# A nanobody against a putative transcription regulator

Target, a putative transcription regulator protein from an uncultured delta proteobacterium: MYINSIERPQSLTEIAADRLRTAITEGTFSMGQPLSENMLANLFNISKTPIKQALTELRNEGLVVIVPQKGTYVFTATPEDLHQMTELREALEVKGLHCAFARNRKKLVSDLDYIYKHMLRTREEGDTLEYLRLDALFHQSIMTLSANEYLLAAYKLIAVKARAMLFHLSDRPLERKEHFEEHGLIMESLKKGDVETAAAVLRKHVYRHSHIDFSRLDDVSLHNEPLAADRIR

Starting nanobody: DVQLQASGGGSVQAGGSLRLSCVASQNIFFFAELGWYRQVPGSQRERVALIYNRYLDYAGSVEGRFTISRDNAKNSIYLQMNNLKPEDSAVYYCRATLFKDYWGQGTQVTVSS

Modelled complex:
């Protein structure tokens, strides 16, 4: 928790960064797309200074590449990049769950149950934006309650880019019925004290969103490629 | 200093259609969370439709009948309301949230049976 925990209104830079982050992670801007500071300042109706600061923040998160004297571009990633990122996510989230259960079981169950119940209501009401926010909070809460600052720091380094890769390379993974049902199974297992079943479901859950169903994609580059050698990199 | 102007309300028979418009005085809609809300006197304002980035959400009571859309070139958002029912009668407000929360002044929709 930050020492300066007094809640305050977000600055223009913080708001711009949040909206750009969402636009990039949810595919409003394509991978590799140039992002002009002039264009962004116009679309936000603010000056370039907070835009430039916001882009620097996004570069630090891996969402943009700033090429001096050439411009700023949205990140690029391949299906193999997503697969490798998912391997890291599995290692961090499954370990985080075991740590959280061992160290903060009561609060873990209480906090995740609260989030899960709100996810259910949000899904029934069709509030997709709130559902996505609650999903992110569910996974983040596991990592926070792990009581391992190095694990949490490692997770924070990759979490935003991992979600961005998922949305750019997978077909609407967070809207699937199985995605919500897996949260329910995790919660049922944790309430029963069965962390090993919860971990198995979480592992499956994380990998479910890394898969690209090539049978559903009409991408010429994917249609005729050999399955093995170029995709394993 | 950003103002939202809602229009397009009126009276219509049940089963009819109306299209609401909301125009912003400045270019703020591209990154904003945009929505239409409605309020019946004595009740809380309820969300009817929302658009944010690629996501569209509708209240269950209007899904399939109402369509939210936007035209960024005209700084406008719209609510197409089809197959209107008497229970859709309310004051409709457009909303945009970016650096702060902007509300239109509302437009009255009245649906007679």
């Amino acid at each position: 928790m930050y020492i300066n925990s007094i809640e305050r209104p977000q600055s223009l830079t913080e708001i711009a960064a949040d909206r750009l982050r969402t636009a990039i992670t949810e595919g409003t801007f394509s991978m590799g797309q140039p992002l002009s500071e002039n264009m962004l300042a116009n679309l936000f109706n603010i000056s370039k200074t907070p835009i430039k600061q916001a882009l620097t923040e996004l570069r630090n998160e891996g969402l943009v590449v700033i090429v001096p004297q050439k411009g700023t571009y949205v990140f690029t990633a391949t299906p193999e990049d997503l697969h490798q990122m998912t391997e890291l996510r599995e290692a961090l989230e499954v370990k985080g769950l075991h740590c959280a259960f061992a160290r903060n079981r009561k609060k873990l169950v209480s906090d995740l149950d609260y989030i899960y119940k709100h996810m259910l209501r949000t899904r029934e009401e069709g509030d997709t934006l709130e559902y996505l926010r609650l999903d992110a909070l569910f996974h983040q809460s596991i990592m926070t309650l792990s009581a391992n600052e190095y694990l949490l720091a490692a997770y924070k380094l990759i979490a935003v880019k991992a979600r961005a890769m998922l949305f750019h390379l997978s077909d609407r993974p967070l809207e699937r019925k199985e995605h919500f049902e897996e949260h329910g199974l995790i919660m049922e297992s944790l309430k029963k004290g069965d962390v090993e079943t919860a971990a198995a479901v979480l592992r499956k859950h994380v990998y479910r969103h890394s898969h690209i169903d090539f049978s559903r994609l009409d991408d010429v580059s994917l249609h005729n490629e050999p399955l093995a050698a170029d995709r394993i990199r | 200093d950003v103002q939202l102007q809602a229009s397009g309300g009126g009276s219509v028979q049940a089963g009819g259609s109306l299209r609401l418009s909301c125009v912003a005085s400045q270019n703020i809609f591209f990154f904003a969370e945009l929505g239409w809300y409605r309020q019946v006197p004595g009740s809380q304002r309820e969300r009817v439709a929302l658009i944010y980035n690629r996501y569209l959400d509708y209240a269950g009571s209007v899904e399939g009948r109402f369509t939210i859309s936007r035209d960024n070139a005209k700084n406008s958002i719209y609510l197409q309301m089809n197959n209107l029912k008497p229970e859709d009668s309310a004051v409709y407000y457009c909303r945009a949230t970016l650096f702060k929360d902007y509300w239109g002044q509302g437009t009255q929709v009245t649906v007679s049976s």

Residues are numbered sequentially along each chain, not by an antibody scheme. Every structure and binding effect here is a computational prediction rather than a measurement.

The site is mostly helical. The binder's CDR1 and CDR3 loops cover a hydrophobic patch that includes target Leu20, Phe29, Leu40, Leu43 and Phe44, while CDR2 reaches across to target Thr22, Glu26 and the stretch from Asp127 to Leu132. Target Arg19 meets all three loops. Each trial makes one change to the template, the best design so far.

## Trial 1: Phe31Val

When Phe31Val is applied, predicted binding weakens sharply. In CDR1, Phe31 nestles among target Arg19, Leu20, Phe29, Leu40, Leu43 and Phe44, and its backbone hydrogen-bonds to Arg19. With valine, the binder cannot be placed reliably, probably because so short a side chain leaves the pocket underfilled. Phe31 stays.

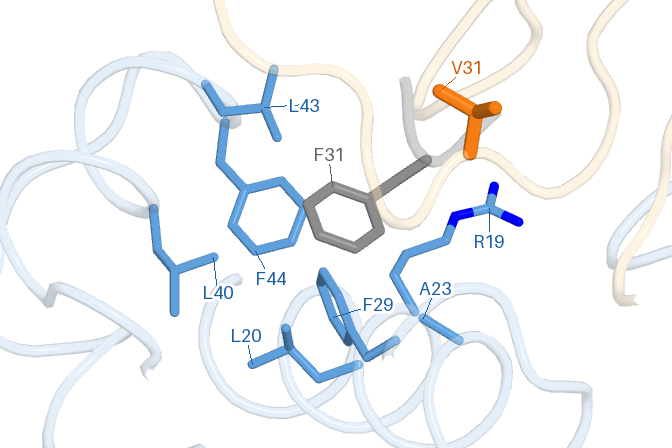
Phe31Val, with the old side chain gray, the new one orange, and target residues including Arg19, Phe29 and Phe44 blue. Throughout, dashed lines are the polar contacts of just the one model drawn; the discussion ignores those that don't recur across predictions.

## Trial 2: Tyr52Gly

Honestly, Tyr52Gly looks like a big step backward in predicted binding. This CDR2 tyrosine lies against target Arg19, Thr22 and Leu129 and hydrogen-bonds to Thr22. Glycine removes the whole side chain and may also loosen the loop. No convincing complex emerges, and the template stands.

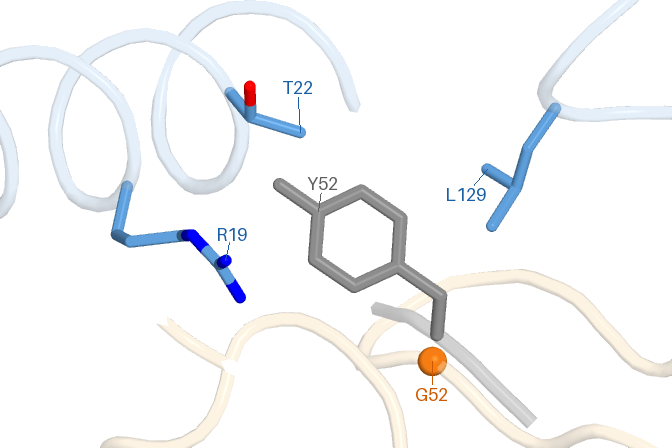
Tyr52Gly laid onto the template's pose, beside target Arg19, Thr22 and Leu129.

## Trial 3: Phe30Asn

The binder with Phe30Asn is expected to bind far less avidly than the template. Phe30, in CDR1, covers target Thr28, Phe29 and Leu43. A small polar amide is presumably a poor partner for that largely greasy surface, and the variant's position on the target becomes uncertain. The change is dropped.

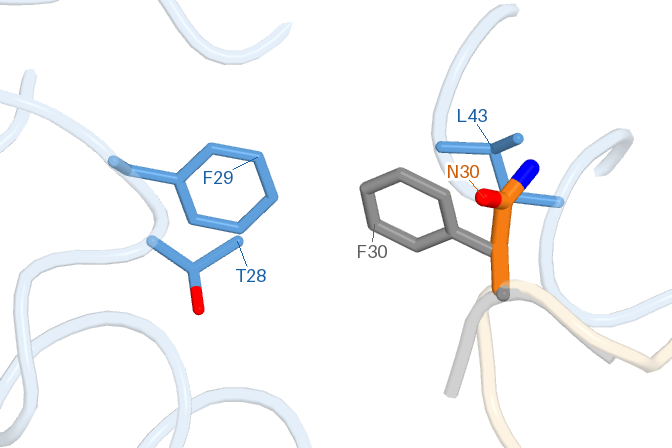
Phe30Asn laid onto the template's pose, beside target Thr28, Phe29 and Leu43.

## Trial 4: Asn53Arg

The prediction classes Asn53Arg as affinity-reducing. Asn53, in CDR2, hydrogen-bonds to target Glu26 and Thr28, whereas arginine merely leans on Thr22. The pose shifts, so that binder Phe31 loses target Leu40 and binder Tyr52 stops packing against Thr22. A nearby glutamate might seem to invite arginine, but the longer chain apparently fits badly. Asn53 is kept.

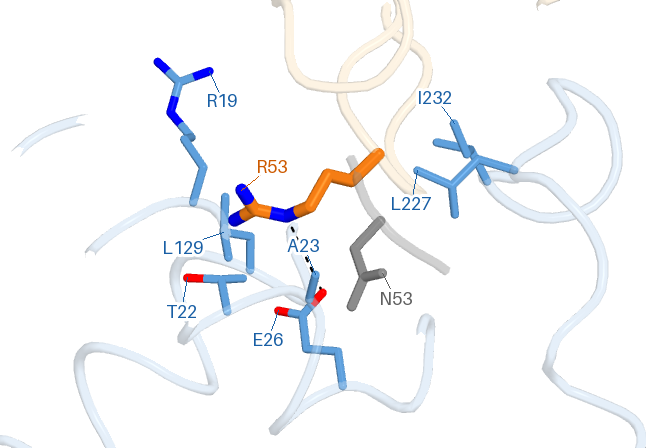
Asn53Arg with target residues including Arg19, Thr22 and Glu26.

## Trial 5: Phe31Ile

Following Phe31Ile, computed affinity falls far below the template's. Isoleucine keeps the position hydrophobic, yet yields no dependable pose. As with valine, a branched aliphatic chain seems unable to span the pocket from target Leu20 to Phe44 as the flat ring does. The template is unchanged.

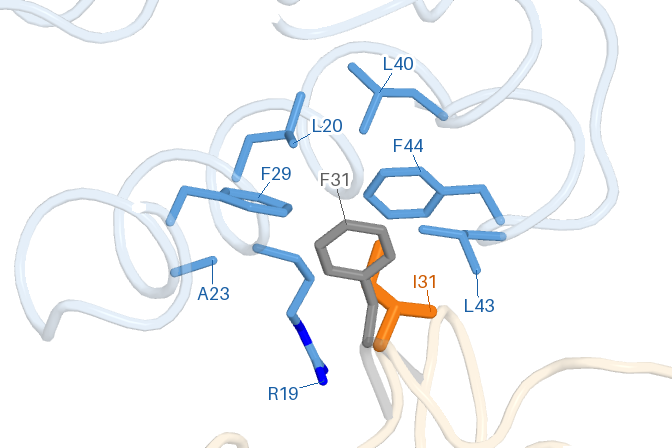
Phe31Ile laid onto the template's pose, among target residues including Leu20, Leu40 and Phe44.

## Trial 6: Asp57His

The predicted consequence of Asp57His is stronger binding. Asp57, in CDR2, holds a negative charge close to target Asp127. Histidine, mostly neutral, rests against that same residue. The gain plausibly comes from relieved repulsion, added packing or both. This variant becomes the template.

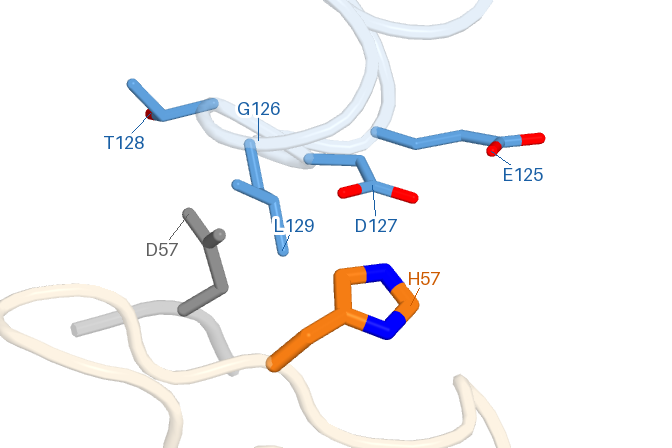
Asp57His beside the target stretch from Glu125 to Leu129, including Asp127.

## Trial 7: Phe30Trp

With Phe30Trp applied, the hold on the target is expected to weaken. Tryptophan still touches target Leu43 but gives up phenylalanine's contacts with Thr28 and Phe29. The bulkier ring system probably sits less comfortably on this surface, so Phe30 remains.

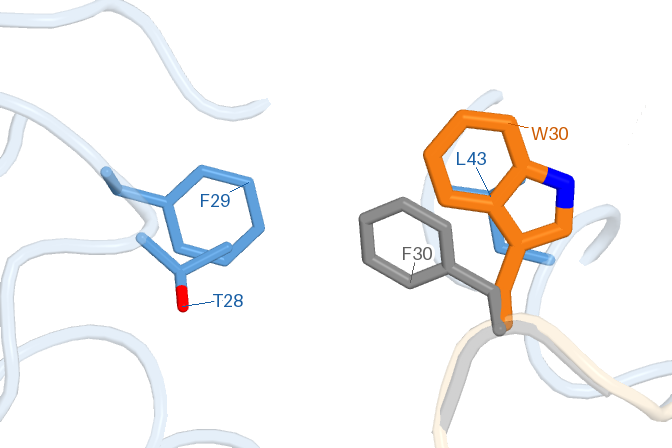
Phe30Trp with target Thr28, Phe29 and Leu43.

## Trial 8: Tyr55Glu

Frankly, Tyr55Glu looks like a major setback in the prediction. In the template, this CDR2 tyrosine lies against target Glu26, Thr128, Leu129 and Leu132 and hydrogen-bonds to Glu26. Glutamate removes the ring and would bring like charge toward Glu26, either of which could explain why no credible pose is found. The change is discarded.

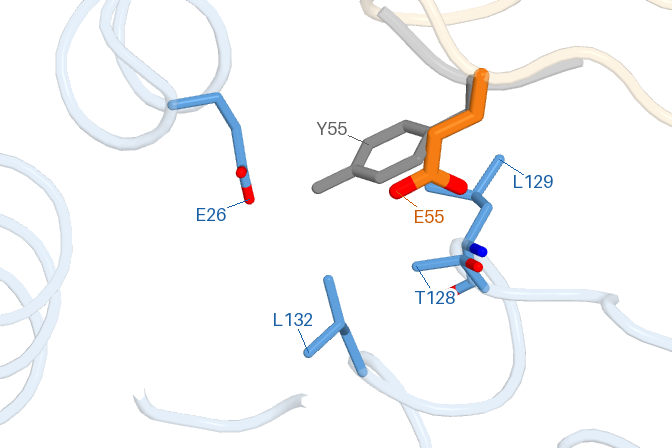
Tyr55Glu laid onto the template's pose, beside target Glu26, Thr128, Leu129 and Leu132.

## Trial 9: Asn27Val

The Asn27Val binder is predicted to bind much less avidly than the template. Asn27, in CDR1, hydrogen-bonds to the backbone of target Asn42. Valine's side chain cannot do that, and the complex becomes poorly defined, suggesting that the amide helps pin the loop in place. Asn27 stays.

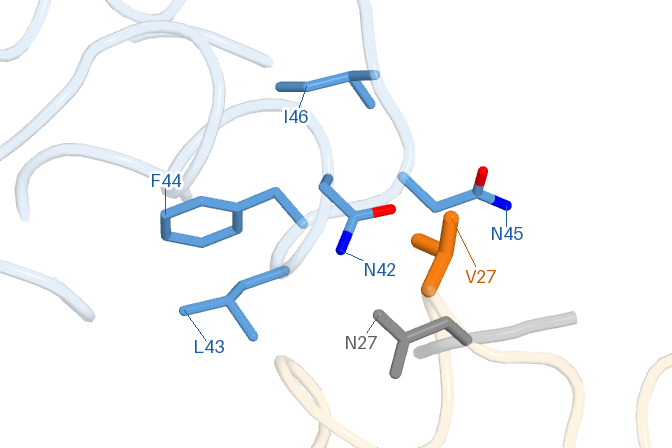
Asn27Val laid onto the template's pose, beside target residues Asn42 through Ile46.

## Trial 10: Ala32Val

Ala32Val is computed to be strongly affinity-reducing. Ala32, in CDR1, only grazes target Arg19, so its contacts do little to explain why the valine variant has no trustworthy pose. Perhaps the extra bulk distorts the loop next to binder Phe31. The template keeps alanine.

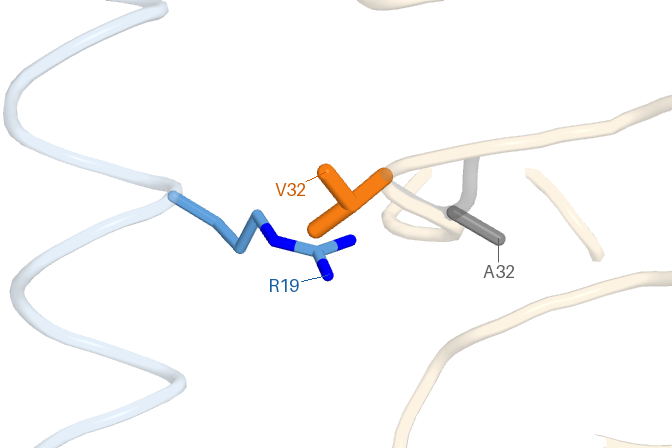
Ala32Val beside target Arg19.

## Trial 11: Tyr52Val

Relative to the template, modelled affinity decreases after Tyr52Val. The tyrosine packs against target Arg19, Thr22 and Leu129, while valine makes no lasting contact. Binder Glu33 gains a salt bridge to Arg19, but binder Asn53 loses its hydrogen bond to Thr28. Together with the glycine result, this suggests that the position needs the ring's reach. Tyr52 is retained.

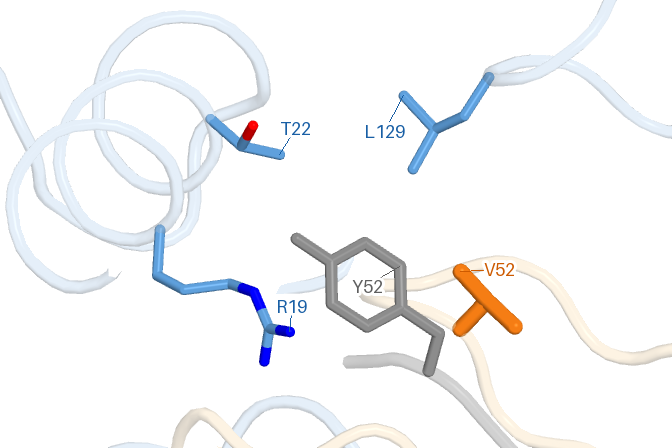
Tyr52Val with target Arg19, Thr22 and Leu129.

## Trial 12: Leu98His

The expected consequence of Leu98His is greatly weakened binding. Leu98, in CDR3, sits against target Arg19 and Phe44, and with histidine there is no reliable docked arrangement. A rigid, polar ring is probably a poor substitute for leucine's hydrocarbon here. The change is not kept.

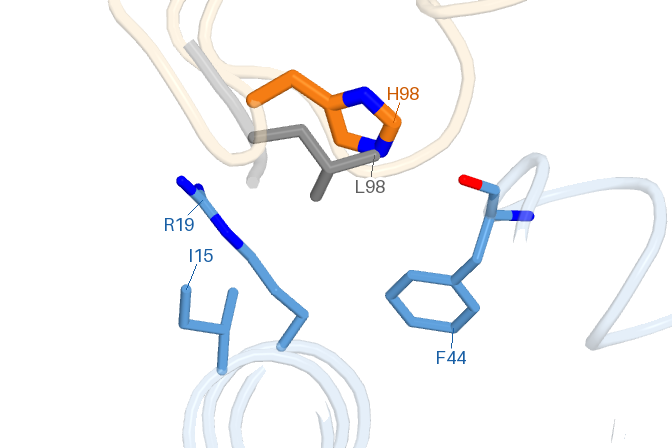
Leu98His with target Ile15, Arg19 and Phe44.

## Trial 13: Phe30Tyr

When Phe30Tyr is applied, predicted binding persists about unchanged. Tyrosine keeps target Leu43 but loses Thr28 and Phe29, and binder Arg54 comes near the like-charged target Arg172. Tryptophan loses the same packing and fares worse, so contacts alone do not explain the difference; staying close to phenylalanine's shape may be what counts. The template keeps Phe30.

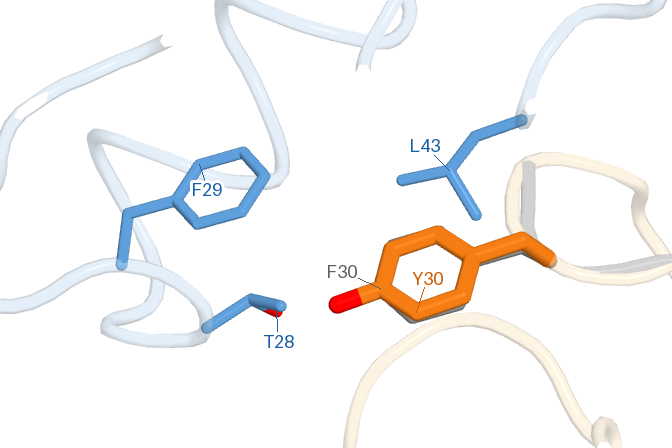
Phe30Tyr with target Thr28, Phe29 and Leu43.

## Trial 14: Thr97Met

Honestly, Thr97Met looks like a wash for predicted affinity. This CDR3 position hydrogen-bonds to target Arg19 through its backbone, and methionine does the same, which probably explains the tolerance. With nothing gained, Thr97 stays.

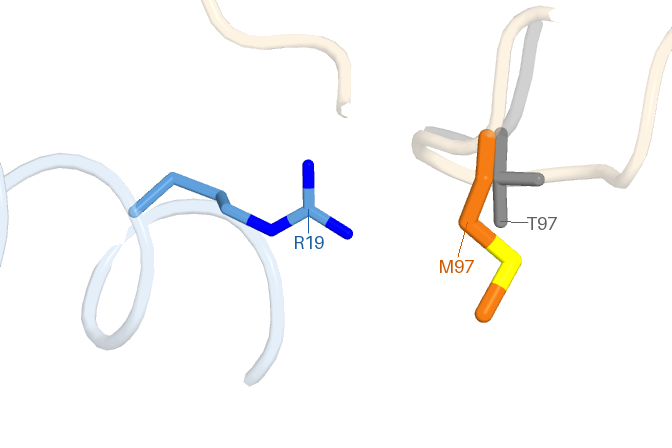
Thr97Met beside target Arg19.

## Trial 15: Phe31Ile

With Phe31Ile, now made alongside His57, the binder is expected to bind far less avidly than the template. Replacing the ring that sits among target Leu20, Phe29 and Phe44 again leaves no secure pose. The gain in CDR2 apparently cannot make up for a poorly filled pocket, and the change is dropped.

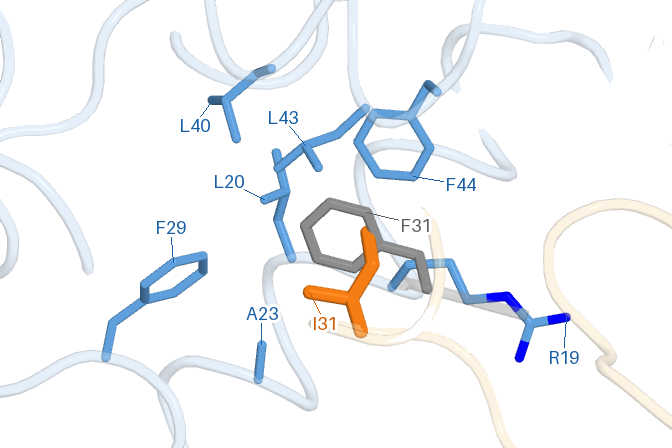
Phe31Ile among target residues including Leu20, Phe29 and Phe44.

## Trial 16: Tyr55Asp

The prediction puts Tyr55Asp in the strongly affinity-reducing class. Tyrosine's packing against target Thr128, Leu129 and Leu132 and its hydrogen bond to Glu26 give way to an unresolved placement. As with glutamate, lost ring surface and repulsion from Glu26 are both likely causes. The template stands.

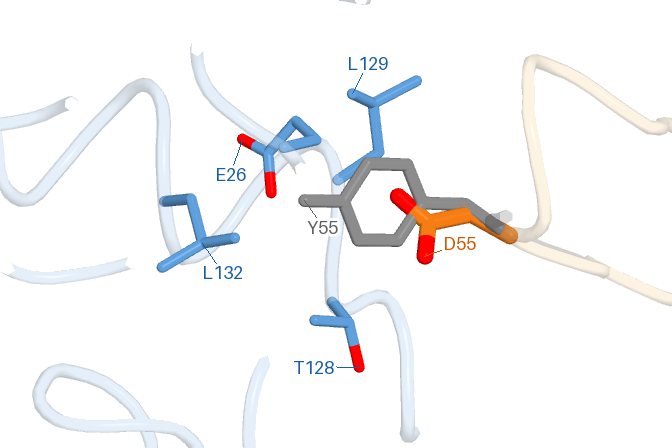
Tyr55Asp laid onto the template's pose, beside target Glu26, Thr128, Leu129 and Leu132.

## Trial 17: Tyr55Phe

Following Tyr55Phe, predicted affinity increases over the template's. Phenylalanine gives up the hydrogen bond to target Glu26 but still packs against Glu26, Thr128, Leu129 and Leu132. Binder Arg54 also approaches the like-charged target Arg172, so the contact changes offer no obvious reason for the gain. The ring seems to be what matters, and the hydroxyl may cost more to strip of water than its bond repays. The change is carried forward.

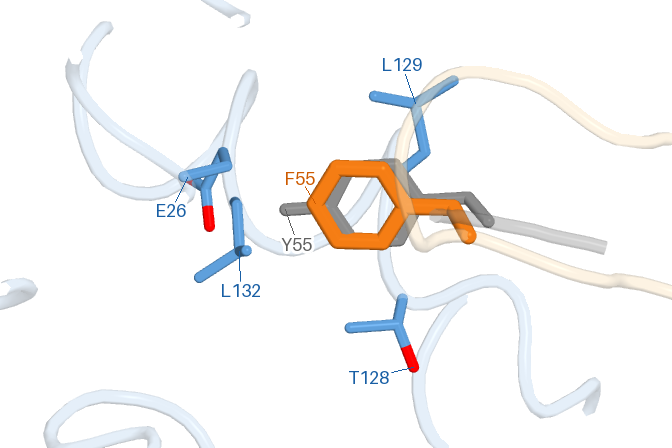
Tyr55Phe with target Glu26, Thr128, Leu129 and Leu132.

## The resulting design

The best design combines Asp57His and Tyr55Phe and is predicted to bind far better than the starting nanobody.

Final sequence: DVQLQASGGGSVQAGGSLRLSCVASQNIFFFAELGWYRQVPGSQRERVALIYNRFLHYAGSVEGRFTISRDNAKNSIYLQMNNLKPEDSAVYYCRATLFKDYWGQGTQVTVSS

Its interface is modelled with confidence and includes salt bridges from binder Arg54 to target Glu26 and Glu175, and from binder framework Arg47 to target Asp127. No trial changes either arginine.

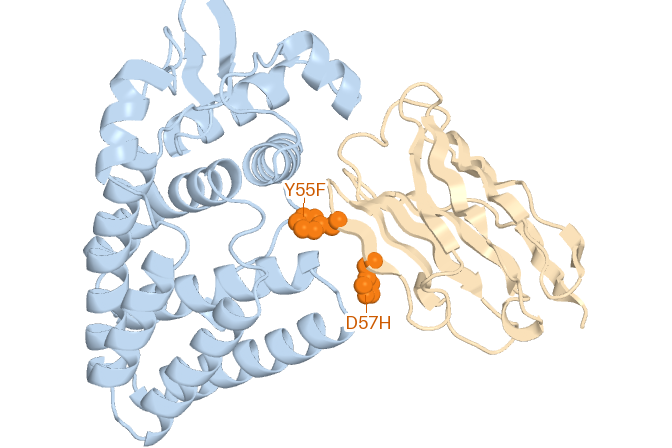
The final complex, with the target pale blue, the binder pale orange, and the Asp57His and Tyr55Phe side chains as orange spheres.

## What this target wants from a binder

The predictions favor an interface carried by aromatic rings: phenylalanine at binder position 31 in the hydrophobic pocket, phenylalanine or tyrosine at 30, tyrosine at 52, and phenylalanine over tyrosine at 55. Around them, they favor hydrogen-bonding asparagines at 27 and 53, a small alanine at 32, a hydrophobic leucine at 98, and histidine over aspartate at 57. Position 97 makes its contact through the backbone and accepts threonine or methionine.

They disfavor acidic side chains at 55 and 57, which face target Glu26 and Asp127, and trading any of those rings for a smaller side chain. They also argue against histidine at 98 and against the added bulk of tryptophan at 30, valine at 32 or arginine at 53.